The surface this nanobody covered on the bacterial recombination protein RecR consisted of two helical stretches and their flanking loops. It offered a patch of leucines, edged by polar and charged side chains and exposed backbone.

Target sequence: MCSSLERDRNKICIVEQPQDILALEHTRIYKGLYHVLHGAISPTEGVGTNDIRIRELLERLRNNQVDEVILATNTNLEGEQTALYLNQLVSPLGIKLTRLARGLPFGTELEYADDVTLTRAIEGRQEF

Starting nanobody: QVQLVESGGGVVQPGRSLRLSCAASGFDLGNDITGWYRQAPGKQRELVASIRGKHGRTNYADSVKGRFTISRDNSKNTMYLQMNSLKPEDTAVYYCAKVEFDEEPLITFYWGQGTQVTVSS

Predicted structure:
């Protein structure tokens, strides 16, 4: 029996490439749906918003009962630009948008973490 | 042609209720993404509530959850916003809108003219 029968159809996780699904499935913690963009916005490589599967995402959001869109693009320039664009596009529709959390990787020594990583970790601090 | 006409705005005291109506023509409300947005003086227009698709899935801004209810009557092609427990911070011009998917930009909004809601003592 395919485990997809137990999937939470109210959540959709946006990934850049099909292989990213495998990484998230390995955690066994995410049980929602996936949408694969097949790329990321990249001005330097000429990849615009119409060159990746964003319109298909919008049609899924219109036709399905999705409550949350989870942005799981890579944490690099293109992935962050893609996440920003998707946020601007989807937020006015009223659907909850979330981004994968950032923090100190397990095993990190503070002395050697870069400034951006530390800034994000401090900003994302949680009450104990 | 797509038209959206709001009505039902007015001046009310805090704690009272209002019901806004949005009469739509030129498209089928029951198969589209539509919603209520508001703009207070000096602020950007913000989402209040949306309703989408044939299933009628609704979403609300956190500031109005539990107080406002969006609905539609597909036979009248009309969308509503029931606003209960109104607060002074709900004072704004309220707009209904239809979302259109285009090529560039990927999303375009068709707006109504707006109806003023004022909550003051």
């Amino acid at each position: 029996m395919c485990s997809s029968l137990e999937r939470d159809r109210n959540k959709i996780c946006i990934v850049e490439q099909p292989q990213d699904i495998l990484a998230l499935e390995h955690t066994r913690i995410y049980k929602g749906l996936y949408h694969v963009l097949h790329g990321a916005i990249s001005p330097t490589e000429g990849v615009g918003t119409n060159d990746i599967r964003i319109r298909e995402l919008l049609e899924r959001l219109r036709n399905n009962q999705v409550d949350e869109v989870i942005l799981a693009t890579n944490t690099n320039l293109e992935g962050e630009q893609t996440a920003l664009y998707l946020n601007q596009l989807v937020s006015p529709l009223g659907i909850k948008l979330t981004r994968l959390a950032r923090g100190l990787p397990f095993g990190t020594e503070l002395e050697y973490a870069d400034d951006v990583t530390l800034t994000r970790a401090i900003e994302g601090r949680q009450e104990f | 042609q797509v038209q959206l006409v709001e009505s039902g705005g007015g001046v009310v005291q805090p704690g009272r209720s209002l019901r806004l109506s949005c009469a739509a023509s030129g498209f089928d409300l029951g198969n589209d993404i539509t919603g209520w947005y508001r703009q207070a003086p000096g602020k950007q227009r913000e989402l209040v509530a949306s309703i989408r698709g044939k299933h009628g899935r609704t979403n609300y801004a956190d500031s109005v959850k539990g107080r406002f209810t969006i609905s539609r009557d597909n036979s009248k092609n009309t969308m509503y916003l029931q606003m209960n427990s109104l607060k002074p911070e709900d004072t704004a011009v309220y707009y209904c809108a239809k979302v259109e998917f285009d090529e560039e930009p990927l999303i375009t909004f068709y707006w109504g003219q707006g109806t003023q809601v004022t909550v003051s003592s």

Every structure and outcome here was computed rather than measured, each effect reflecting how a predicted interface was rated. Residues are numbered sequentially along each chain, not by an antibody scheme.

At the start, the binder's CDR3 loop lay across the target's Leu58, Leu89 and Leu93, while CDR2 met the target loop around Gln65. The binder's framework reached target Pro92 and Gly94, and CDR1 rested against target Arg62. Each round applied its swaps to the best design so far, the incumbent.

Round 1 tried Ile33Asn in CDR1, where the isoleucine lay against the target's Arg62. Predicted binding went down sharply. The variant could not be placed reliably on the target, so its contacts were unknown. An isoleucine can cover the hydrocarbon stem of an arginine, and a polar amide was probably a poor substitute.

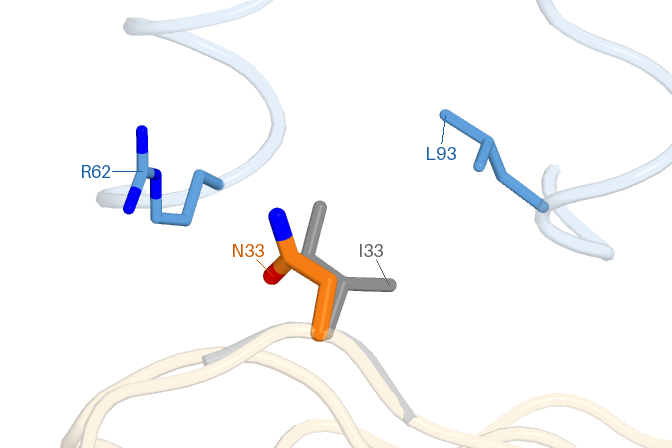
Ile33Asn, laid onto the earlier design's pose, with the old side chain in gray, the new one in orange and target Arg62 and Leu93 in blue. These views use one predicted model apiece and draw its polar contacts as dashes; a bond that most other predictions lack is treated as absent in the text.

Round 2 made the swap Phe109Ala in CDR3, removing a ring that only grazed the target's Pro92. Computed against the incumbent, the outcome was strongly negative for binding, and no dependable pose emerged. So light a contact did not explain so large a loss. The ring may have supported the shape of CDR3 itself.

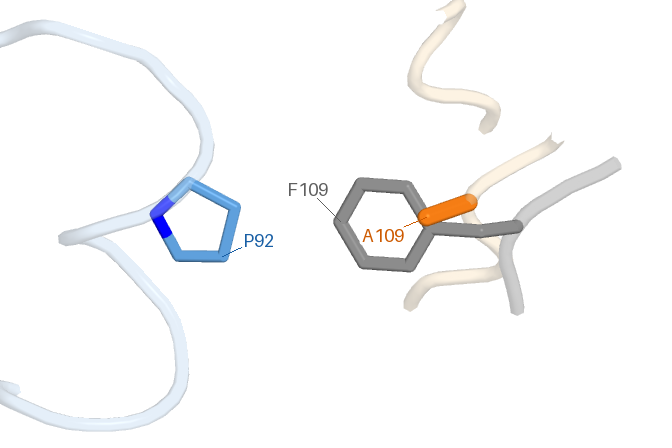
Phe109Ala beside target Pro92.

Round 3 tested Asn31Gln, lengthening a CDR1 amide that just brushed the target's Arg62. The variant showed essentially no change in predicted affinity and was not kept. Glutamine made the same marginal contact, suggesting that the extra reach found nothing useful.

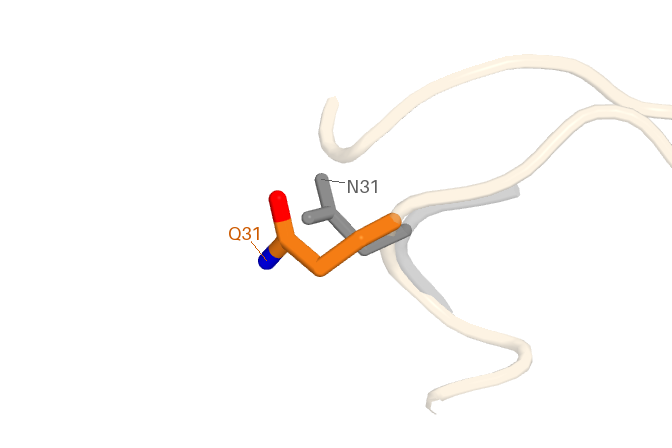
Asn31Gln, with no target residue near enough to be drawn.

Round 4 introduced His55Asn in CDR2, where the histidine leaned on the target's Gln65. The variant was expected to bind far more weakly than the incumbent, and its position on the target was uncertain. The smaller amide may have failed to replace the ring against Gln65, or altered the CDR2 turn. The starting design remained the incumbent.

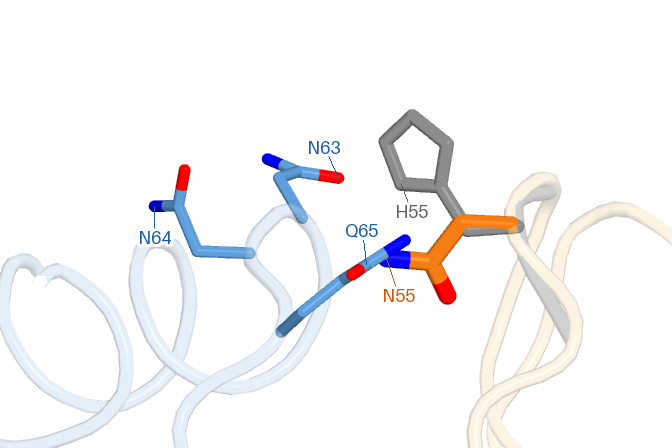
His55Asn, laid onto the earlier design's pose, near target Asn63, Asn64 and Gln65.

Round 5 tried Arg57Tyr, also in CDR2. The arginine touched the target's Gln65 and formed a salt bridge with its Asp67. The result was a predicted improvement, and the variant became the incumbent. Tyrosine lay along target Asn63, Asn64 and Gln65. Nearby, the backbone of binder Thr58 gained a hydrogen bond to target Gln65, and binder Asn59 bonded to the backbone of target Val66. In exchange, binder Arg52 let go of target Val66 and Ile95, and binder His55 left Gln65. A better seating of CDR2 along this loop apparently outweighed the lost salt bridge.

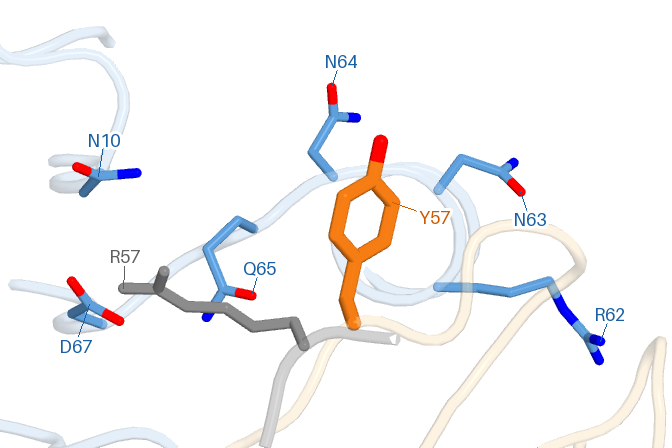
Arg57Tyr among target Arg62, Asn63, Asn64, Gln65 and Asp67.

Round 6 turned to CDR3 with Phe101Ile. In the incumbent, the phenylalanine sat on the target's Leu58 and Leu93. With this swap the nanobody was predicted to bind more strongly, and it was carried forward. Isoleucine kept target Leu58 and met Arg55 and Glu59 on the same helix. Binder Leu106 shifted from target Leu89 to Ile54 and Arg55, and the backbone of binder Glu103 bonded to target Asn50. A smaller hydrophobic side chain plausibly let the loop settle against this helix.

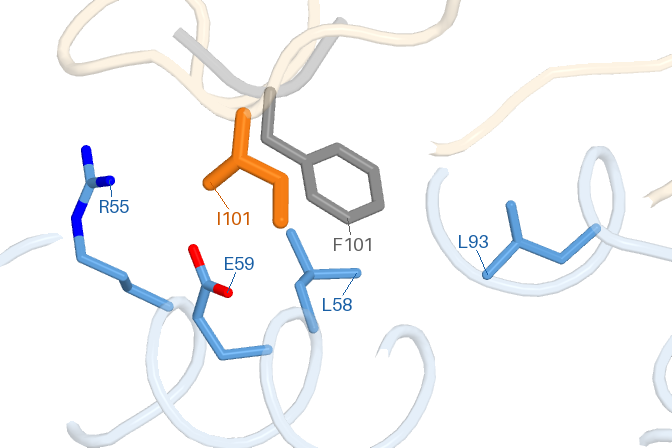
Phe101Ile with target Arg55, Leu58, Glu59 and Leu93.

Round 7 tested Pro105Gly, at a CDR3 proline that had no consistent contact with the target. Modelled binding fell steeply. The glycine backbone bonded to target Tyr85, and contacts shifted elsewhere, with binder Ile101 losing target Arg55 and gaining Leu89. Proline restricts a backbone whereas glycine frees it, so the likely cost was a loop less able to hold its binding shape.

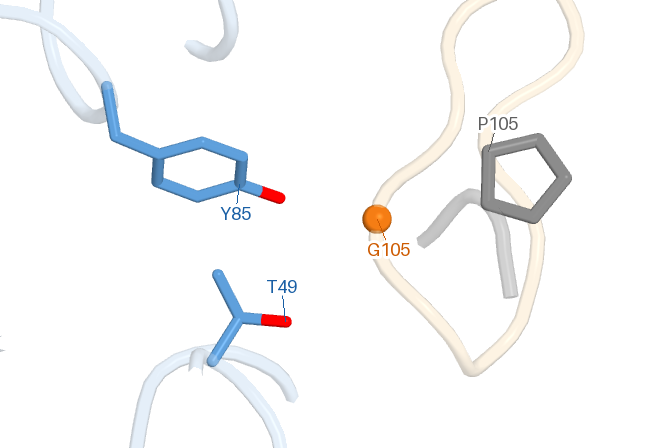
Pro105Gly near target Thr49 and Tyr85.

Round 8 paired two CDR3 swaps, Leu106His+Ile107Leu. The leucine had touched the target's Ile54, Arg55, Leu58 and Tyr85, and the isoleucine its Leu89. The computed outcome was positive for binding, and both swaps entered the incumbent. His106 kept only target Tyr85, while Leu107 spanned target Leu89 and Pro92. The backbone of binder Glu103 gained a hydrogen bond to target Arg55, and that of Glu104 bonded to target Thr49 and Asn50, although binder Ile101 and Phe109 lost some packing. The loop seemed to have traded side-chain contact for backbone bonding, but neither swap could be credited alone.

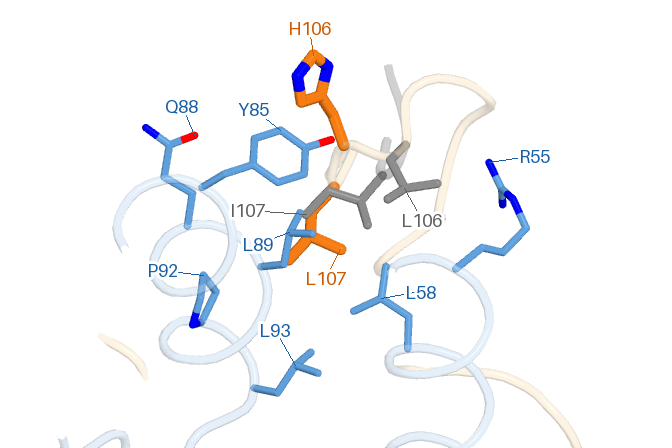
Leu106His+Ile107Leu with target Arg55, Leu58, Tyr85, Gln88, Leu89 and Pro92.

Round 9 returned to CDR1 with Asn31Asp. By then the asparagine's backbone was hydrogen-bonded to the target's Arg62. Predicted affinity was about unchanged, and asparagine stayed. Aspartate kept the backbone bond and added a salt bridge to the same arginine. An exposed charge pair often does little more than repay the cost of shedding water, which may be why aspartate, like glutamine earlier, brought no advantage.

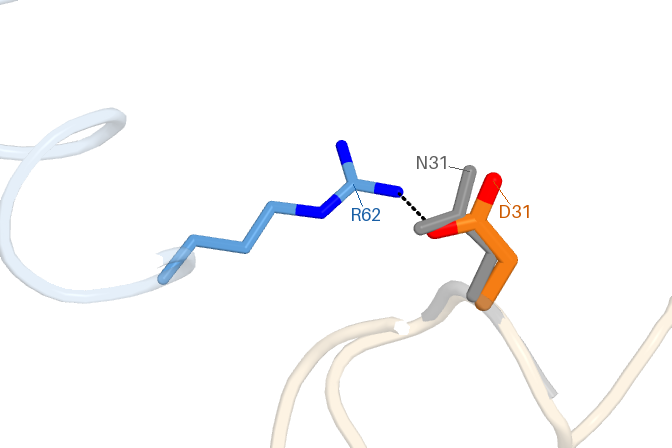
Asn31Asp beside target Arg62.

Round 10 combined Gly53Phe+Glu104Tyr. The CDR2 glycine scarcely reached the target's Arg62, while the CDR3 glutamate bonded through its backbone to target Thr49 and Asn50. The pair was expected to bind more weakly than the incumbent and was dropped. Phe53 still only skimmed Arg62. Tyr104 kept the backbone bonds and lay against target Thr49 and Tyr85, but binder His106 lost Tyr85 and binder Ser50 lost its packing against target Leu93. The tyrosine may have displaced the histidine, or the phenylalanine strained CDR2; the two effects were not separated.

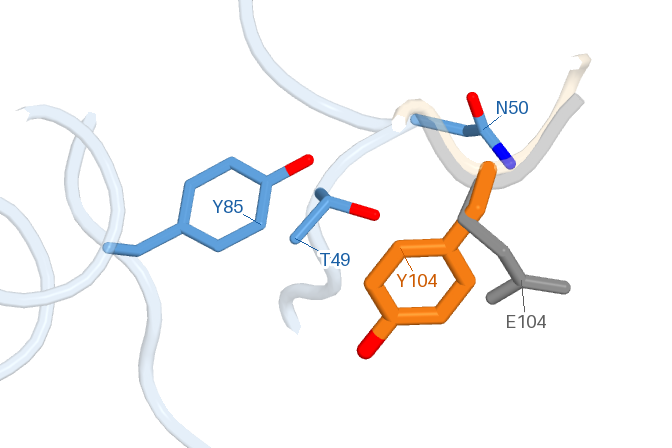
The Glu104Tyr swap with target Thr49, Asn50 and Tyr85.

Round 11 tried Asp102Gly, at a CDR3 residue whose backbone bonded to the target's Arg55. The prediction showed no real change from the incumbent, which was retained. Glycine preserved that bond, suggesting that the acidic side chain mattered little. Further along the binder's loop, the Glu104 backbone exchanged target Asn50 for Tyr85, and His106 lost its contact with that tyrosine.

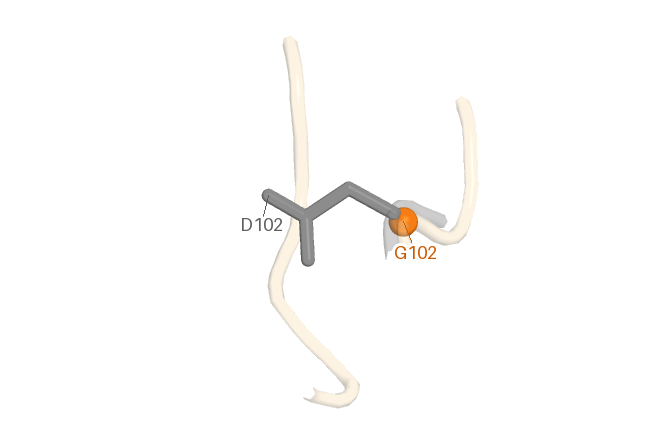
Asp102Gly, with no target residue close enough to appear.

Round 12 made the swap Ser50Phe in CDR2. The serine both touched the target's Leu93 and hydrogen-bonded to its backbone. So edited, the nanobody was predicted to bind less strongly. Phenylalanine kept contact with Leu93 but could not supply the bond. Binder Leu47 also lost that leucine as Leu107 picked it up, and binder Asn59 lost target Ile95. The site probably suited a small hydroxyl better than a bulky ring, despite its hydrophobic neighbor.

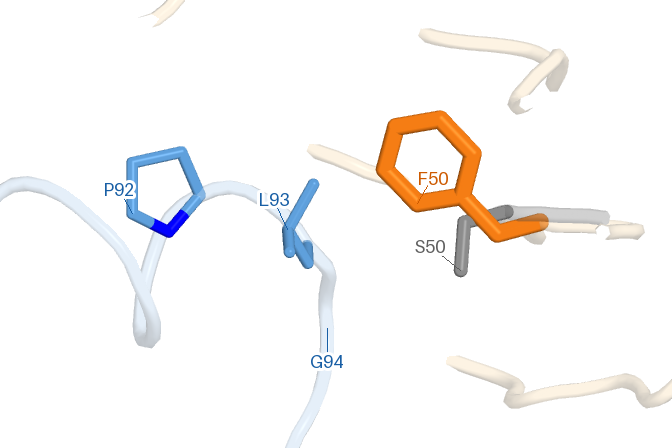
Ser50Phe against target Pro92, Leu93 and Gly94.

Round 13 applied Pro105Gly to the remodelled CDR3, where the proline now rested on the target's Ile54 and Leu58 and bonded through its backbone to target Tyr85. Predicted binding went down by a large margin. Glycine retained the bond but lost the packing, and new contacts from binder Ile33 and Ile101 evidently did not compensate. Lost hydrophobic contact had probably joined flexibility as a cost.

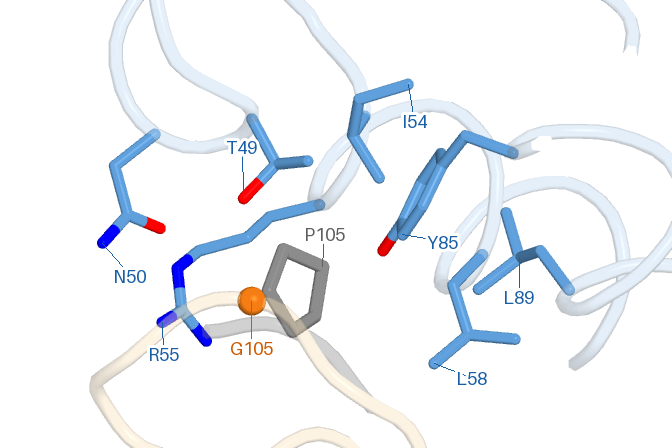
Pro105Gly with target Ile54, Arg55, Leu58, Tyr85 and Leu89.

Round 14 tested Glu104Arg, reversing the charge of the CDR3 residue whose backbone held the target's Thr49 and Asn50. Set against the incumbent, the computed outcome favored binding, and the swap was adopted. Arginine made the same backbone bonds, while binder His106 gained a hydrogen bond to target Gln88 and contact with Leu89. No salt bridge appeared, so the arginine's own contacts did not explain the gain. It may have acted indirectly, through the seating of the histidine or the overall charge of an acidic loop.

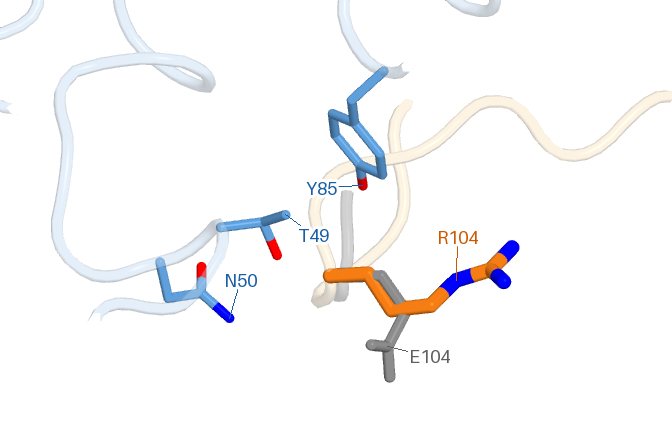
Glu104Arg near target Thr49, Asn50 and Tyr85.

Round 15 tried Pro105Gly next to the new arginine. Here the proline nestled among the target's Thr49, Ile54, Arg55 and Leu58, with its backbone bonded to target Tyr85. The variant suffered a large loss in predicted affinity. Glycine kept only the Tyr85 bond, and the neighboring binder backbone loosened: Glu103 lost its bonds to target Asn50 and Arg55, and Arg104 its bond to Asn50. Since the swap had been costly even when the proline lacked steady target contacts, control of loop shape was the most consistent explanation.

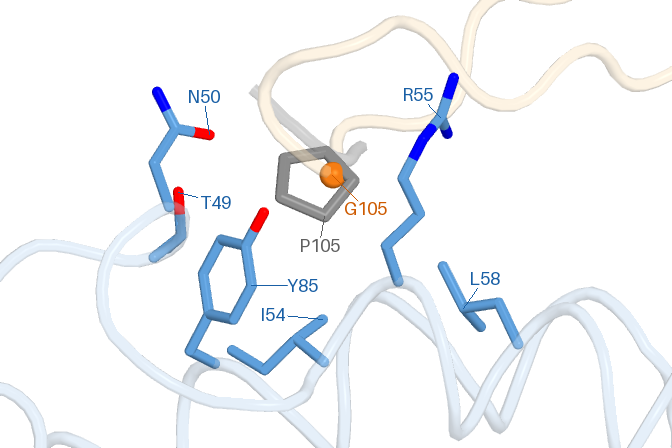
Pro105Gly among target Thr49, Asn50, Ile54, Arg55, Leu58 and Tyr85.

Round 16 introduced Tyr57Ser in CDR2, where the tyrosine lay along the target's Asn63, Asn64 and Gln65. The variant was expected to bind about as tightly as the incumbent, so tyrosine stayed. Serine still touched Gln65 and hydrogen-bonded to the target backbone at Asn64 and Gln65. Those bonds apparently made up for the ring's packing, implying that this position did not require an aromatic residue.

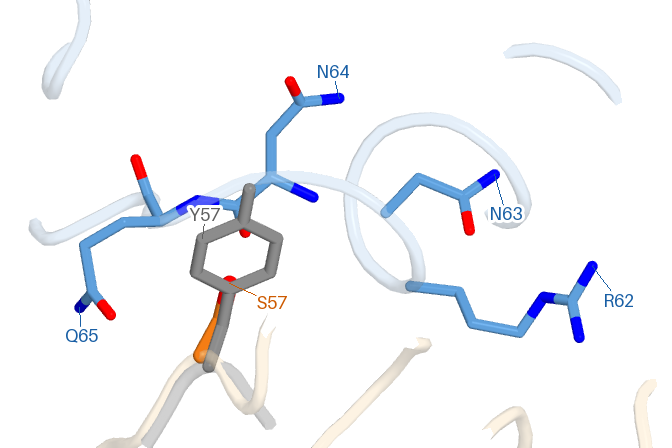
Tyr57Ser with target Arg62, Asn63, Asn64 and Gln65.

The best design overall was the incumbent from round 14, carrying Arg57Tyr+Phe101Ile+Glu104Arg+Leu106His+Ile107Leu. It was predicted to bind far better than the starting nanobody, and its interface was modelled with confidence.

Final sequence: QVQLVESGGGVVQPGRSLRLSCAASGFDLGNDITGWYRQAPGKQRELVASIRGKHGYTNYADSVKGRFTISRDNSKNTMYLQMNSLKPEDTAVYYCAKVEIDERPHLTFYWGQGTQVTVSS

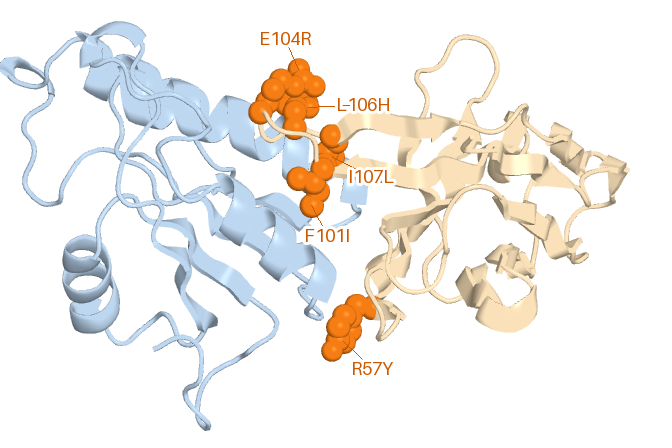
The whole final complex, with the target in pale blue, the binder in pale orange and the side chains that differ from the start as orange spheres.

Taken together, the predictions favored a firmly shaped CDR3 that covered the target's leucines and presented its backbone to target Thr49, Asn50, Arg55 and Tyr85. On the binder, that meant proline at 105, isoleucine rather than phenylalanine at 101, and arginine rather than glutamate at 104. Histidine at 106 and leucine at 107, tested only as a pair, suited the target helix running from Tyr85 to Pro92. In CDR2, the predictions favored tyrosine or serine at 57 along the target's Gln65 loop, and a small hydrogen-bonding residue at 50 beside target Leu93. Binder Tyr37, Arg52 and Asn59 also held target backbone, though they were never varied.

The swaps to avoid, on these predictions, were glycine at binder position 105, a bulky ring at 50 and the Gly53Phe+Glu104Tyr pair. The binder's hydrophobic Ile33 and the rings of His55 and Phe109 also appeared worth preserving, although each was tested by a single swap in the starting design. Binder positions 31 and 102, which bonded to the target through their backbones, tolerated the side chains tried, and even an added salt bridge to target Arg62 brought no predicted gain.